# Fitting a Nanobody to a SpoU-Type Methyltransferase Domain

The target is the tRNA/rRNA methyltransferase SpoU type domain-containing protein from Candidatus Daviesbacteria.

Target sequence: MKNYAGLTREERIQKAMSLRKDDFCLVLENLAEESNIAAILRTAEAFGVGKVCIIHPLGSKPHINRGAAKGAVQWLNIEFFTSVSLCFHELRTANFELIGALVDPQAKVLWQEDFSGKVAIVVGNEAQGMSEEAQKLVDKNIYLPMLGLTESLNVSVAAAIFLYEVIRQKER

Starting nanobody: EVQLVESGGGLVQAGGSLRLFCAASGFTVSGKFMAWLRQAPGKRREWVALIYVMDLTFYADSVKDRFTISRDNAKNTVSLQMNSLKPEDTAIYFCARPESGGKVLWGQGTQVTVSS

The predicted pose of the binder on its target:
């Protein structure tokens, strides 16, 4: 656990940035609800996620750089994309393995997947999940088994569980 | 009816400043993905600035550090502060609300002309 007691604000920021995991990326594809996005971004900052890629498909391919942000989110490395293909190409060029949060016949249960390398976790829309394009382009999938009658979790809760397992493995 | 109406365009000298406003009706701008785009003569429409959830902002390289997008939830407006204007900023500026599925709600645009 990180301990910032006795540090100045500038020292706390510097320490938090030094603990950020360059080999871990989170991709948010077309999430719709602000409260879910805000919760996920707060969790990502708290766990030292190296980069967050936000995809909002608009049908065009402008290159857009990040502007000023507020609150704890200002310390995240956030990149905005308007297409799945552009985002995934950039991550592959940086040698990230793309892992989707999706139940399919070949998906592994979250705790059976090995997250020791450079990994990017893809989380899709609250209602529709990952787009068909994203499903075709990820390298593999992981899922959370639902043991009760509930079919799915809130996306921010599911993301937090995925983030925790990845960080748990990387901090072994 | 859902509408976006831009205002604040005009003629300005290079190095000057201008502030554009986008008034929304039929929905609230709070928490919405809102954008400014521009179209120069003979060119395709290009993204200029975005404001996303939690007021995260993103800018095209050509306008970074000169333009600032913001919203005023009380007035239900999105604005674009444009400083250090250059002749190449001359364009029609559009306010937009991008929607899922690739659709975009557009305003009618406001002309900005930057003279040397």
């Amino acid at each position: 656990m990180k301990n910032y007691a006795g540090l100045t604000r500038e020292e706390r920021i510097q320490k938090a940035m030094s603990l950020r995991k360059d080999d871990f990326c989170l991709v948010l594809e077309n999430l719709a609800e602000e409260s879910n996005i805000a919760a996920i971004l707060r969790t990502a900052e708290a766990f030292g996620v190296g980069k967050v890629c936000i995809i909002h498909p608009l049908g065009s391919k402008p290159h857009i750089n990040r502007g000023a942000a507020k609150g704890a989110v200002q310390w995240l490395n956030i990149e905005f994309f308007t297409s799945v293909s552009l985002c995934f190409h950039e991550l592959r060029t940086a040698n990230f393995e793309l892992i989707g949060a999706l139940v399919d016949p070949q998906a592994k249960v979250l705790w059976q997947e090995d997250f020791s390398g450079k990994v990017a976790i893809v989380v899709g829309n609250e209602a529709q999940g990952m787009s068909e394009e994203a499903q075709k382009l990820v390298d593999k999938n992981i899922y959370l088994p639902m043991l009760g009658l509930t079919e799915s979790l809130n996306v921010s809760v599911a993301a937090a569980i995925f983030l925790y397992e990845v960080i748990r493995q990387k901090e072994r | 009816e859902v509408q976006l109406v831009e205002s604040g365009g005009g003629l300005v000298q290079a190095g000057g400043s201008l502030r554009l406003f986008c008034a929304a009706s039929g929905f609230t701008v709070s928490g919405k993905f809102m954008a400014w785009l521009r179209q120069a003569p003979g060119k395709r429409r290009e993204w200029v600035a975005l404001i996303y959830v939690m007021d995260l902002t993103f800018y095209a390289d050509s306008v970074k550090d000169r333009f600032t997008i913001s919203r005023d939830n009380a007035k239900n407006t999105v604005s674009l502060q444009m400083n250090s204007l250059k002749p190449e900023d001359t364009a029609i500026y559009f306010c937009a609300r991008p929607e899922s599925g690739g659709k975009v709600l557009w305003g009618q645009g406001t002309q900005v002309t930057v003279s040397s």

Everything said here about structure or binding was computed by predictive models; none of it was measured in a laboratory. Residues are numbered sequentially along each chain as shown.

## CDR1 and the middle of CDR2

Step 1 was the replacement Phe33→His in the binder's CDR1. In the parent, meaning the best design so far, Phe33 lay against the target's His56, Leu58 and Phe80. The histidine design was inferior by the score, so the parent stayed. The model gave no dependable placement for His33, so its contacts are unknown. Histidine is smaller and more polar than phenylalanine, which may suit this largely nonpolar spot less well.

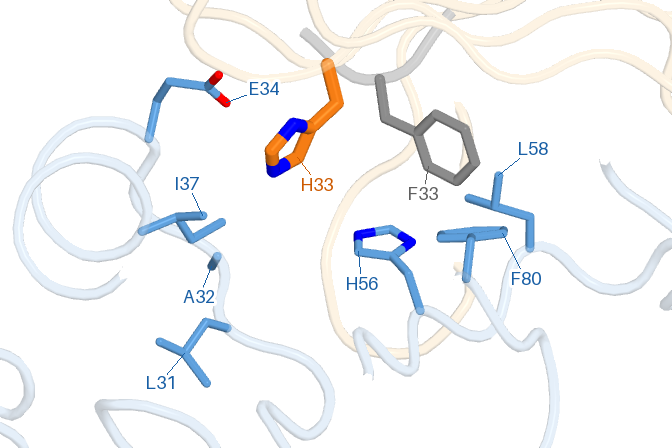
Close-up of Phe33→His, with the old side chain in gray, the new one in orange and the target's His56, Leu58 and Phe80 among the residues in blue. Each close-up shows one of several predicted models, with close polar atoms joined by dashes; some don't hold up in repeat predictions, and the text doesn't count them.

Step 2 moved to CDR2 with Leu56→Gln. Leu56 had rested on the target's Val73 and Ile78, two aliphatic side chains. The replacement was expected to reduce affinity, and the parent was kept. Where Gln56 would sit could not be predicted reliably. A plausible reason for the decline is that glutamine brings a polar amide to a place where the target offers only hydrocarbon.

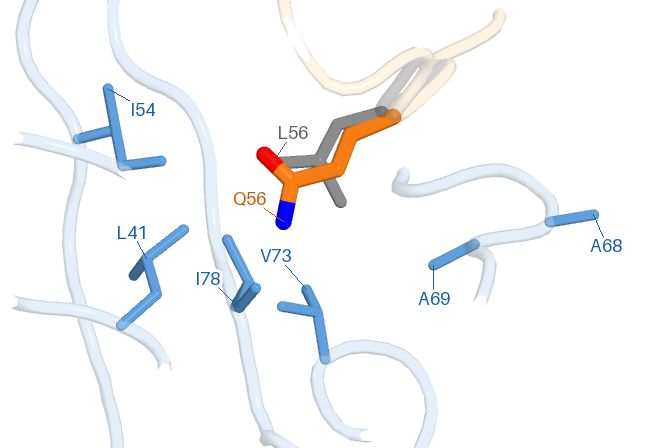
Close-up of Leu56→Gln, laid onto the parent's pose, with the target's Val73 and Ile78 among the residues drawn.

Step 3 tested Tyr52→Thr, also in CDR2. The tyrosine had been in contact with Ile37 and Ile54 of the target. With threonine the binder was less likely to bind, by the model, and the parent did not change. No trustworthy set of contacts came with the variant. Threonine has no aromatic ring and much less surface, so it probably covers the two isoleucines poorly.

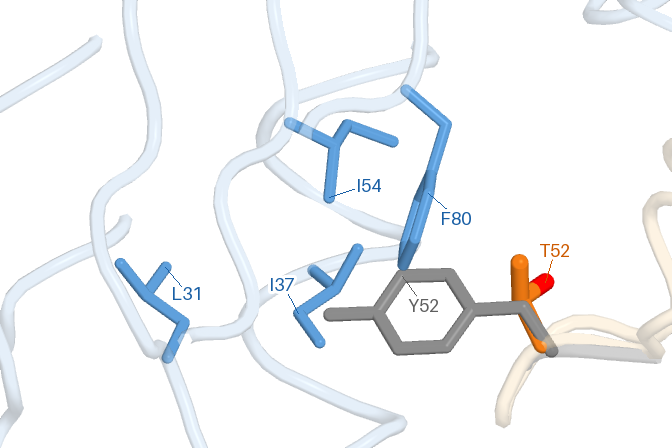
Close-up of Tyr52→Thr, laid onto the parent's pose, with the target's Ile37 and Ile54 among the residues drawn.

Step 4 was Leu50→Thr. In the parent, Leu50 touched the target's Ile64 and Phe80. The modelled interface deteriorated, and Leu50 was retained. The new side chain's position was too uncertain to interpret. Threonine is smaller than leucine and carries a hydroxyl group, so a loss of nonpolar contact is the likely cause.

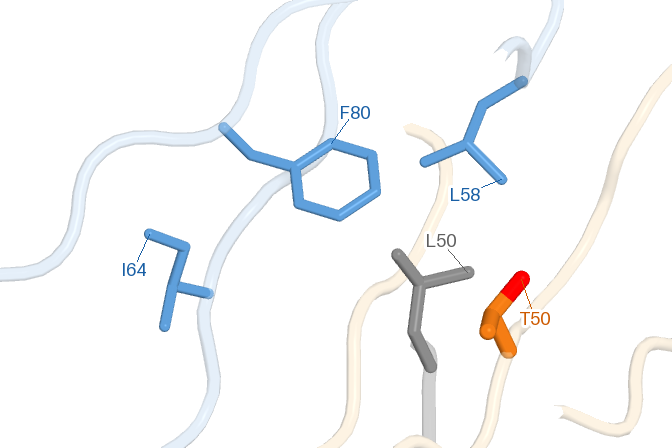
Close-up of Leu50→Thr, with the target's Leu58, Ile64 and Phe80.

## The far end of CDR2

Step 5 combined three replacements: Val53→Thr, Thr57→Glu and Phe58→Asp. Val53 had met the target's Glu34 and Ile37. Thr57 had paired backbone to backbone with Gly67, while its side chain made a hydrogen bond to the backbone of Ala68. Phe58 had covered Ile64, Asn65, Arg66 and Phe80. The triple variant was inferior by the score, and the parent stood. None of the three new residues could be placed with confidence. Exchanging a large aromatic ring for a small charged group at position 58 may have hurt, but the step cannot divide the blame among its parts.

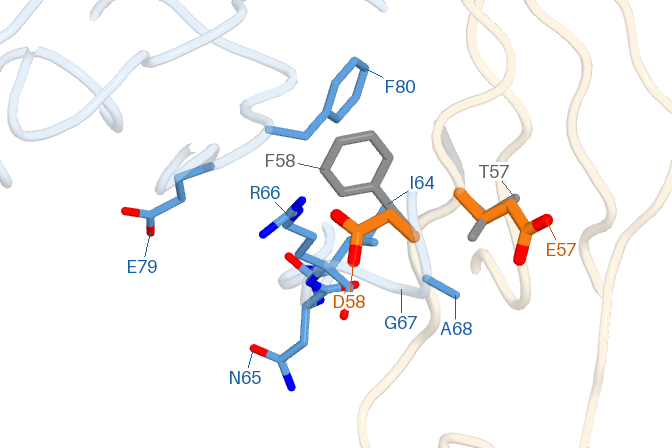
Close-up of Phe58→Asp and Thr57→Glu, laid onto the parent's pose, with the target's Ile64, Arg66, Ala68 and Phe80 among the residues drawn.

Step 6 returned to position 58 with a single replacement, Phe58→Trp. The phenylalanine's neighbours on the target were again Ile64, Asn65, Arg66 and Phe80. The tryptophan design was more likely to bind, by the model, and became the new parent. Trp58 touched the same four residues. Elsewhere, the binder's Ser30 gained a hydrogen bond with the target's Glu34, and the side chains of Tyr52 and Lys64 gained hydrogen bonds to the target's backbone at Leu31 and Arg66. In exchange, contacts from Phe33 to Leu58 and from Trp47 to Ile64 disappeared, as did the side-chain hydrogen bond from Thr57 to the backbone of Ala68. The larger aromatic surface of tryptophan may explain the gain, though the unchanged neighbours at position 58 do not prove it.

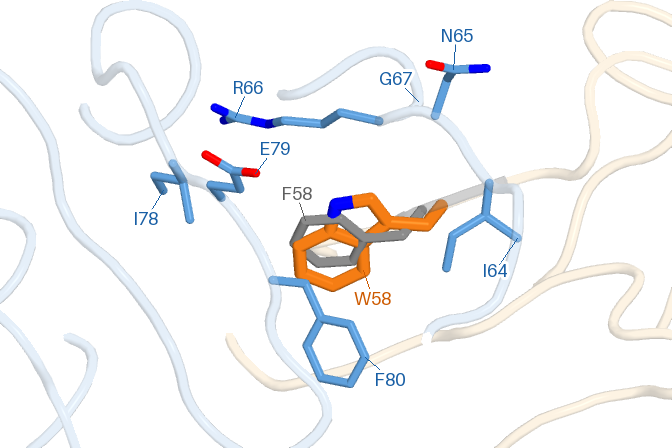
Close-up of Phe58→Trp, with the target's Ile64, Asn65, Arg66 and Phe80 among the residues drawn.

Step 7 made three replacements together: Leu50→Ile, Leu56→Val and Tyr59→Asn. Leu50 touched the target's Ile64 and Phe80, and Leu56 touched Val73 and Ile78. Tyr59 shared a backbone-to-backbone hydrogen bond with Asn65 and lay against Gly67. This set was expected to reduce affinity greatly, so the parent remained. The prediction offered no firm contacts for the new residues. Asparagine lacks tyrosine's ring, which may have mattered, but the three effects cannot be separated.

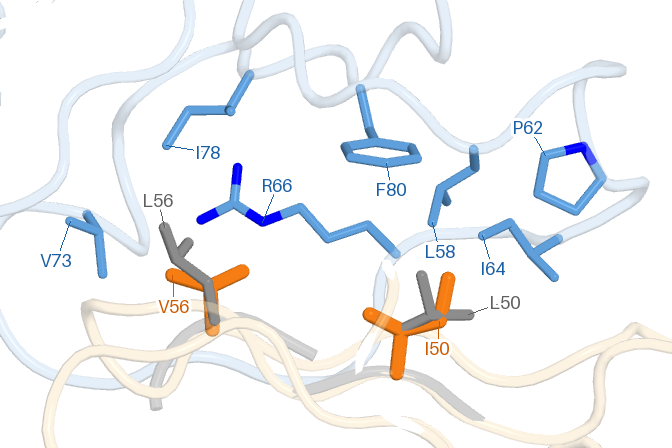
Close-up of Leu56→Val and Leu50→Ile, laid onto the parent's pose, with the target's Ile64, Val73, Ile78 and Phe80 among the residues drawn.

Step 8 was Trp58→Tyr. The parent's tryptophan was in contact with the target's Ile64, Asn65, Arg66 and Phe80. The modelled interaction got weaker, and Trp58 was kept. Tyr58 had no well-defined predicted position. Tyrosine is still aromatic, but it is smaller than tryptophan, so reduced surface is a reasonable explanation.

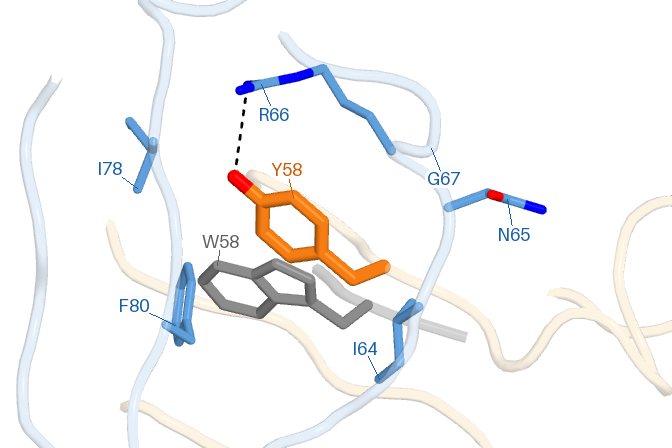
Close-up of Trp58→Tyr, with the target's Ile64, Asn65, Arg66 and Phe80 among the residues drawn.

Step 9 changed the neighbouring residue, Tyr59→Pro. The tyrosine combined its backbone pairing with the target's Asn65 and a contact with Gly67. The proline design was far inferior by the score, and the parent was unchanged. Its contacts could not be read from the model. Proline has a constrained backbone without the usual N–H group, so it may have disturbed the pairing with Asn65.

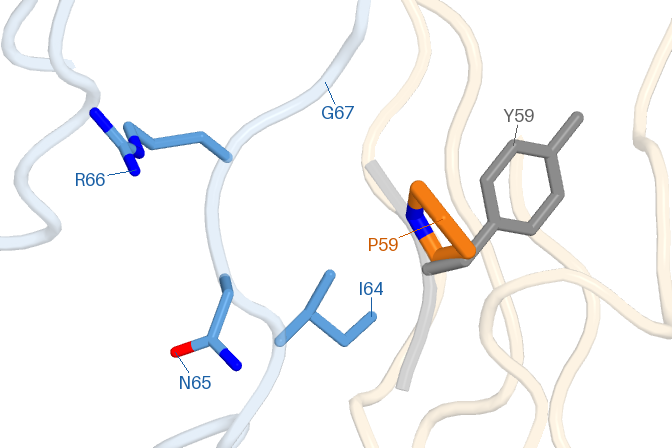
Close-up of Tyr59→Pro, with the target's Ile64, Asn65, Arg66 and Gly67.

## The leading side of CDR2

Step 10 replaced Met54→Gly. In the parent, Met54 reached Ala38, Leu41 and Val73 on the target, all nonpolar. By the model, the glycine design was much less likely to bind, and the methionine stayed. No settled arrangement was predicted for the variant. Glycine has no side chain with which to fill the methionine's place, and that absence probably accounts for the fall.

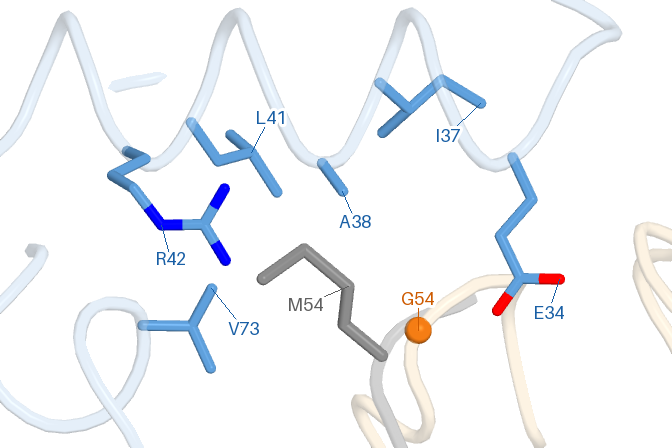
Close-up of Met54→Gly, laid onto the parent's pose, with the target's Ala38, Leu41 and Val73 among the residues drawn.

Step 11 was Tyr52→Glu. Tyr52 now made a side-chain hydrogen bond to the backbone of the target's Leu31, besides touching Ile37 and Ile54. The modelled interface deteriorated sharply, and the parent was retained. Glu52 could not be located with any assurance. A charged side chain without a ring is likely a poor partner for two isoleucines.

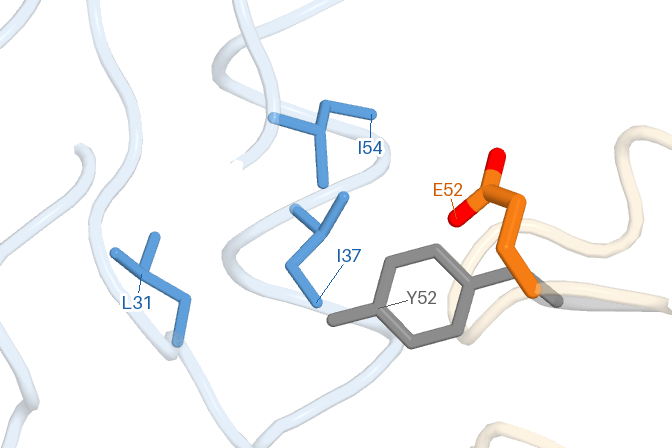
Close-up of Tyr52→Glu, laid onto the parent's pose, with the target's Leu31, Ile37 and Ile54.

## CDR3 against the target's loops

Step 12 turned to CDR3 with Gly101→Phe. The glycine had made only a marginal contact with the target's Pro57. The replacement was expected to enhance affinity, and the phenylalanine design became the parent. Phe101 lay against Asn30, Asn125 and Gln128 of the target, and its backbone formed a hydrogen bond with Asn30. Among other binder residues, Phe33 regained Leu58, Val53 reached Ala38, and the side chain of Thr57 recovered its hydrogen bond to the backbone of Ala68. The hydrogen bonds from Ser30 to Glu34 and from Tyr52 to the backbone of Leu31 were lost, along with Leu56's contact with Val73. The likely benefit is the broad new surface that a side chain provides where glycine had none.

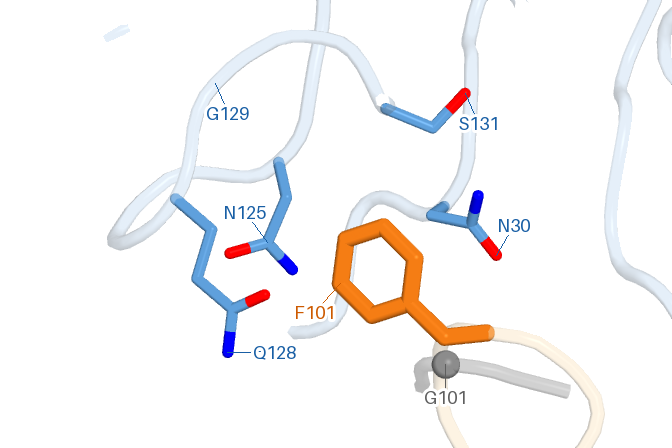
Close-up of Gly101→Phe, with the old binder laid onto the new pose and the target's Asn30, Asn125 and Gln128 among the residues drawn.

Step 13 joined Phe33→Leu, Ser100→Ala and Gly102→Thr. Phe33 touched the target's His56, Leu58 and Phe80; the side chain of Ser100 made a hydrogen bond to the backbone of Asn30; Gly102 only grazed Pro57. The combination was far less likely to bind, by the model, so the parent held its place. No usable contacts were predicted for the three newcomers. Leucine's lack of an aromatic ring at position 33 is one possible cause, but nothing here isolates it.

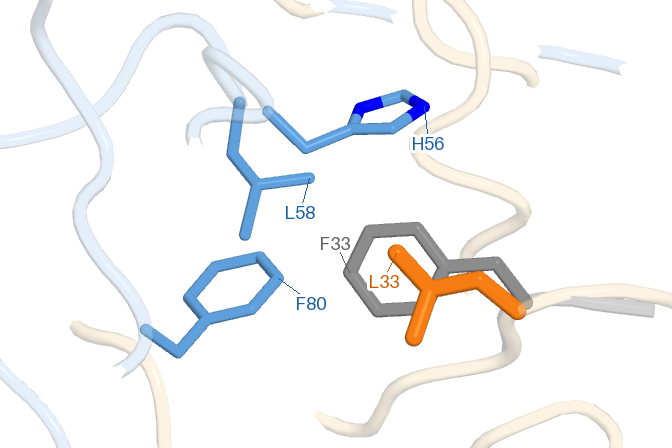
Close-up of Phe33→Leu, laid onto the parent's pose, with the target's His56, Leu58 and Phe80.

Step 14 was Pro98→Ile. The proline had rested on the target's Leu58. The isoleucine design was superior by the score and was carried forward. Ile98 also touched Leu58; meanwhile Leu50 gained a contact with Ile64, and Phe33 lost its own with Leu58. These small exchanges do not clearly explain the improvement, although isoleucine's larger aliphatic side chain may suit a leucine neighbour.

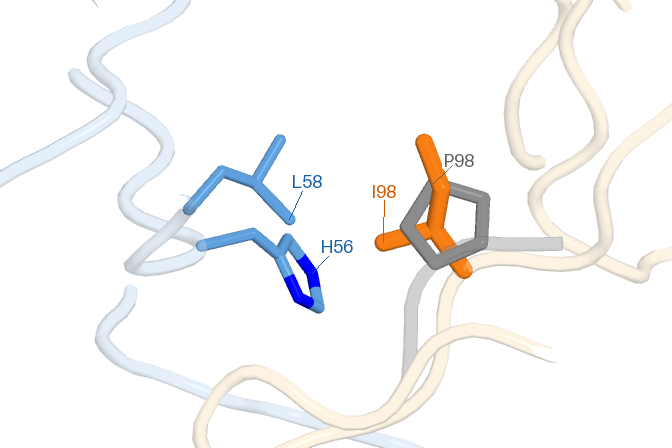
Close-up of Pro98→Ile, with the target's His56 and Leu58.

## CDR2 and CDR3 considered together

Step 15 brought in Val53→Met, Leu56→Ile and Ser100→Ala. Val53 met the target's Glu34, Ile37 and Ala38, and Leu56 met Val73 and Ile78. Ser100 lay against Asn30 and hydrogen-bonded to its backbone through the side chain. With all three changes the modelled interface improved, and the triple variant became the parent. Met53 touched Ala32, Glu33, Glu34 and Ile37; Ile56 kept Val73 but not Ile78; Ala100 kept its contact with Asn30 without the hydrogen bond. Nearby, Met54 gained a backbone hydrogen bond to Glu34 but lost contacts with Leu41 and Arg42, and Thr57's side chain again lost the backbone of Ala68. The longer methionine at position 53 may have helped, but the credit belongs to the set.

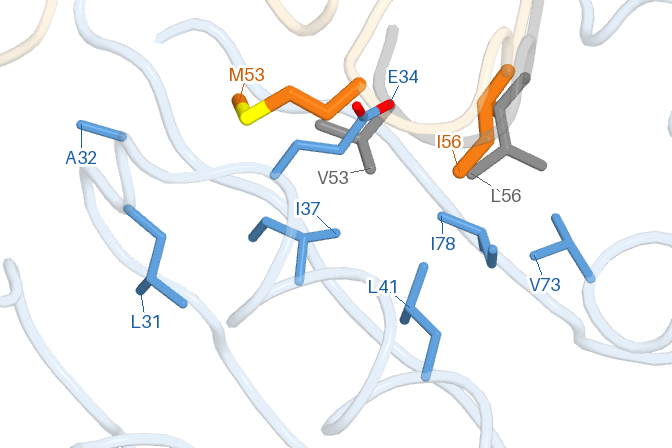
Close-up of Val53→Met and Leu56→Ile, with the target's Ala32, Glu34, Ile37 and Val73 among the residues drawn.

Step 16 combined Leu50→Ile, Tyr59→Lys and Phe101→Met. Leu50 was in contact with the target's Ile64 and Phe80. Tyr59 had its backbone pairing with Asn65 and its contact with Gly67. Phe101 covered Asn30, Asn125, Gln128 and Ser131, with a backbone hydrogen bond to Asn30. The modelled interaction got much weaker, and the parent stayed in place. The new residues' contacts were left unresolved. Two aromatic side chains vanished at once, which may have been costly, but their separate effects are unknown.

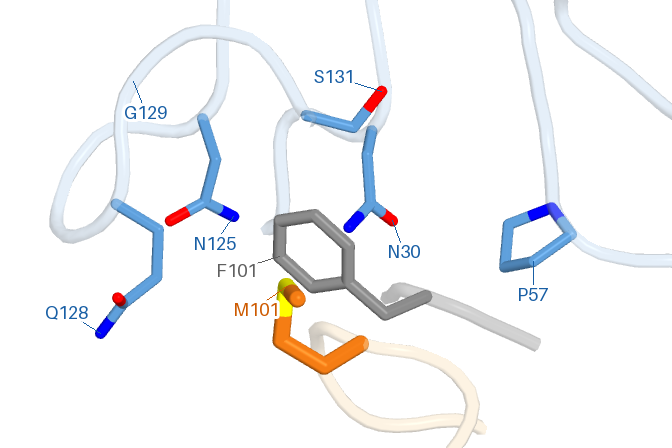
Close-up of Phe101→Met, with the target's Asn30, Asn125, Gln128 and Ser131 among the residues drawn.

Step 17 grouped Ile56→Met, Phe101→Tyr and Gly102→Tyr. Ile56 touched the target's Val73, Phe101 held the same contacts as in the previous step, and Gly102 had only a slight contact with Pro57. The set was expected to reduce affinity severely, and it was not adopted. The model could not fix the three side chains in place. One possibility is that a bulky tyrosine fits badly where glycine had been, though the other two changes may share the blame.

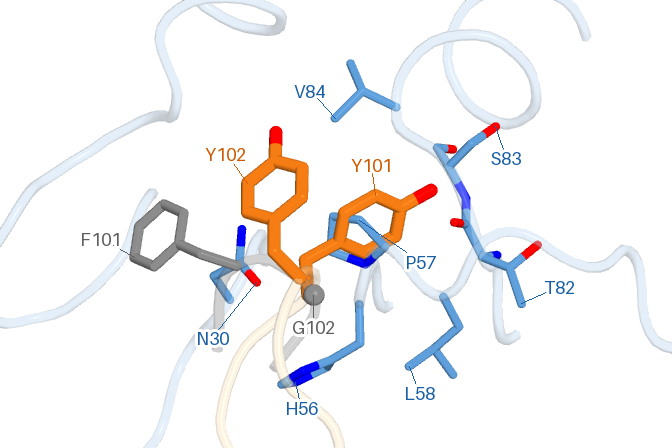
Close-up of Phe101→Tyr and Gly102→Tyr, laid onto the parent's pose, with the target's Asn30, Pro57 and Leu58 among the residues drawn.

Step 18 tested Gly102→Phe alone. The glycine again had just its slight contact with Pro57 on the target. The phenylalanine design was far inferior by the score, leaving the parent unchanged. No reliable contacts emerged for Phe102. Since this was a single replacement, the decline can be assigned to position 102, where the size of the new side chain is the likeliest problem.

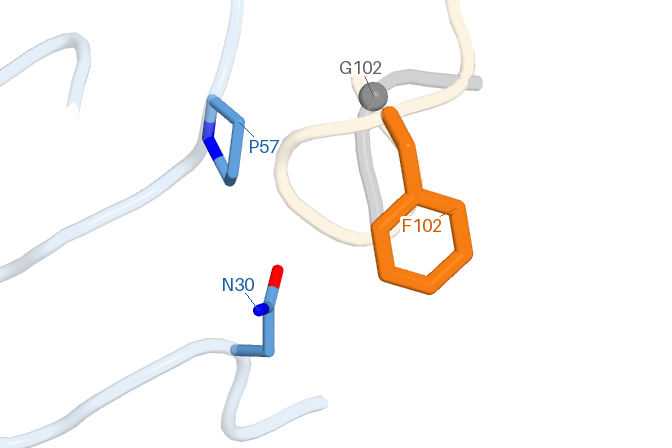
Close-up of Gly102→Phe, laid onto the parent's pose, with the target's Asn30 and Pro57.

The best design overall was therefore the parent formed in step 15, carrying Val53→Met, Leu56→Ile, Phe58→Trp, Pro98→Ile, Ser100→Ala and Gly101→Phe. By the model, it was far more likely to bind than the starting nanobody.

Final nanobody: EVQLVESGGGLVQAGGSLRLFCAASGFTVSGKFMAWLRQAPGKRREWVALIYMMDITWYADSVKDRFTISRDNAKNTVSLQMNSLKPEDTAIYFCARIEAFGKVLWGQGTQVTVSS

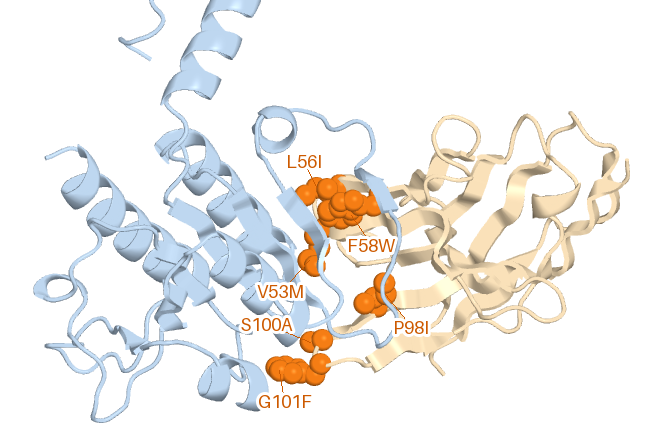
The whole final complex, with the target in pale blue, the binder in pale orange and the side chains that differ from the start as orange spheres.

## What this target wants from a binder

The predictions favor a nonpolar, largely aromatic CDR2 surface against the target's Ile37, Ile54, Ile64, Val73 and Phe80. Position 58 gave the clearest lesson: tryptophan surpassed both phenylalanine and tyrosine in single replacements. Tyrosine was favored at position 52 over threonine and glutamate, and methionine at position 54 over glycine. Leucine at position 50 was preferred to threonine; isoleucine there appeared only in failed groups, so its own effect is unknown. Position 56 called for a nonpolar side chain rather than glutamine, but the choice among leucine, isoleucine, valine and methionine was never isolated. Met53 is promising on the same limited terms, since it succeeded as part of a group.

Tyr59 deserves protection, because its backbone pairs with the target's Asn65 and proline there was strongly disfavored. In CDR1, phenylalanine at position 33 was preferred to histidine, while leucine failed only in company.

In CDR3, the predictions favor isoleucine over proline at position 98, beside Leu58, and phenylalanine over glycine at position 101, beside Asn30, Asn125 and Gln128. Position 102 should stay glycine: phenylalanine alone was heavily penalized, and groups containing threonine or tyrosine there also failed. Ala100 appeared in one successful group and one failed group, so its own value remains open.

The changes to avoid are polar or charged side chains facing the isoleucines and valine, loss of the side chain at position 54, proline at position 59 and bulk at position 102.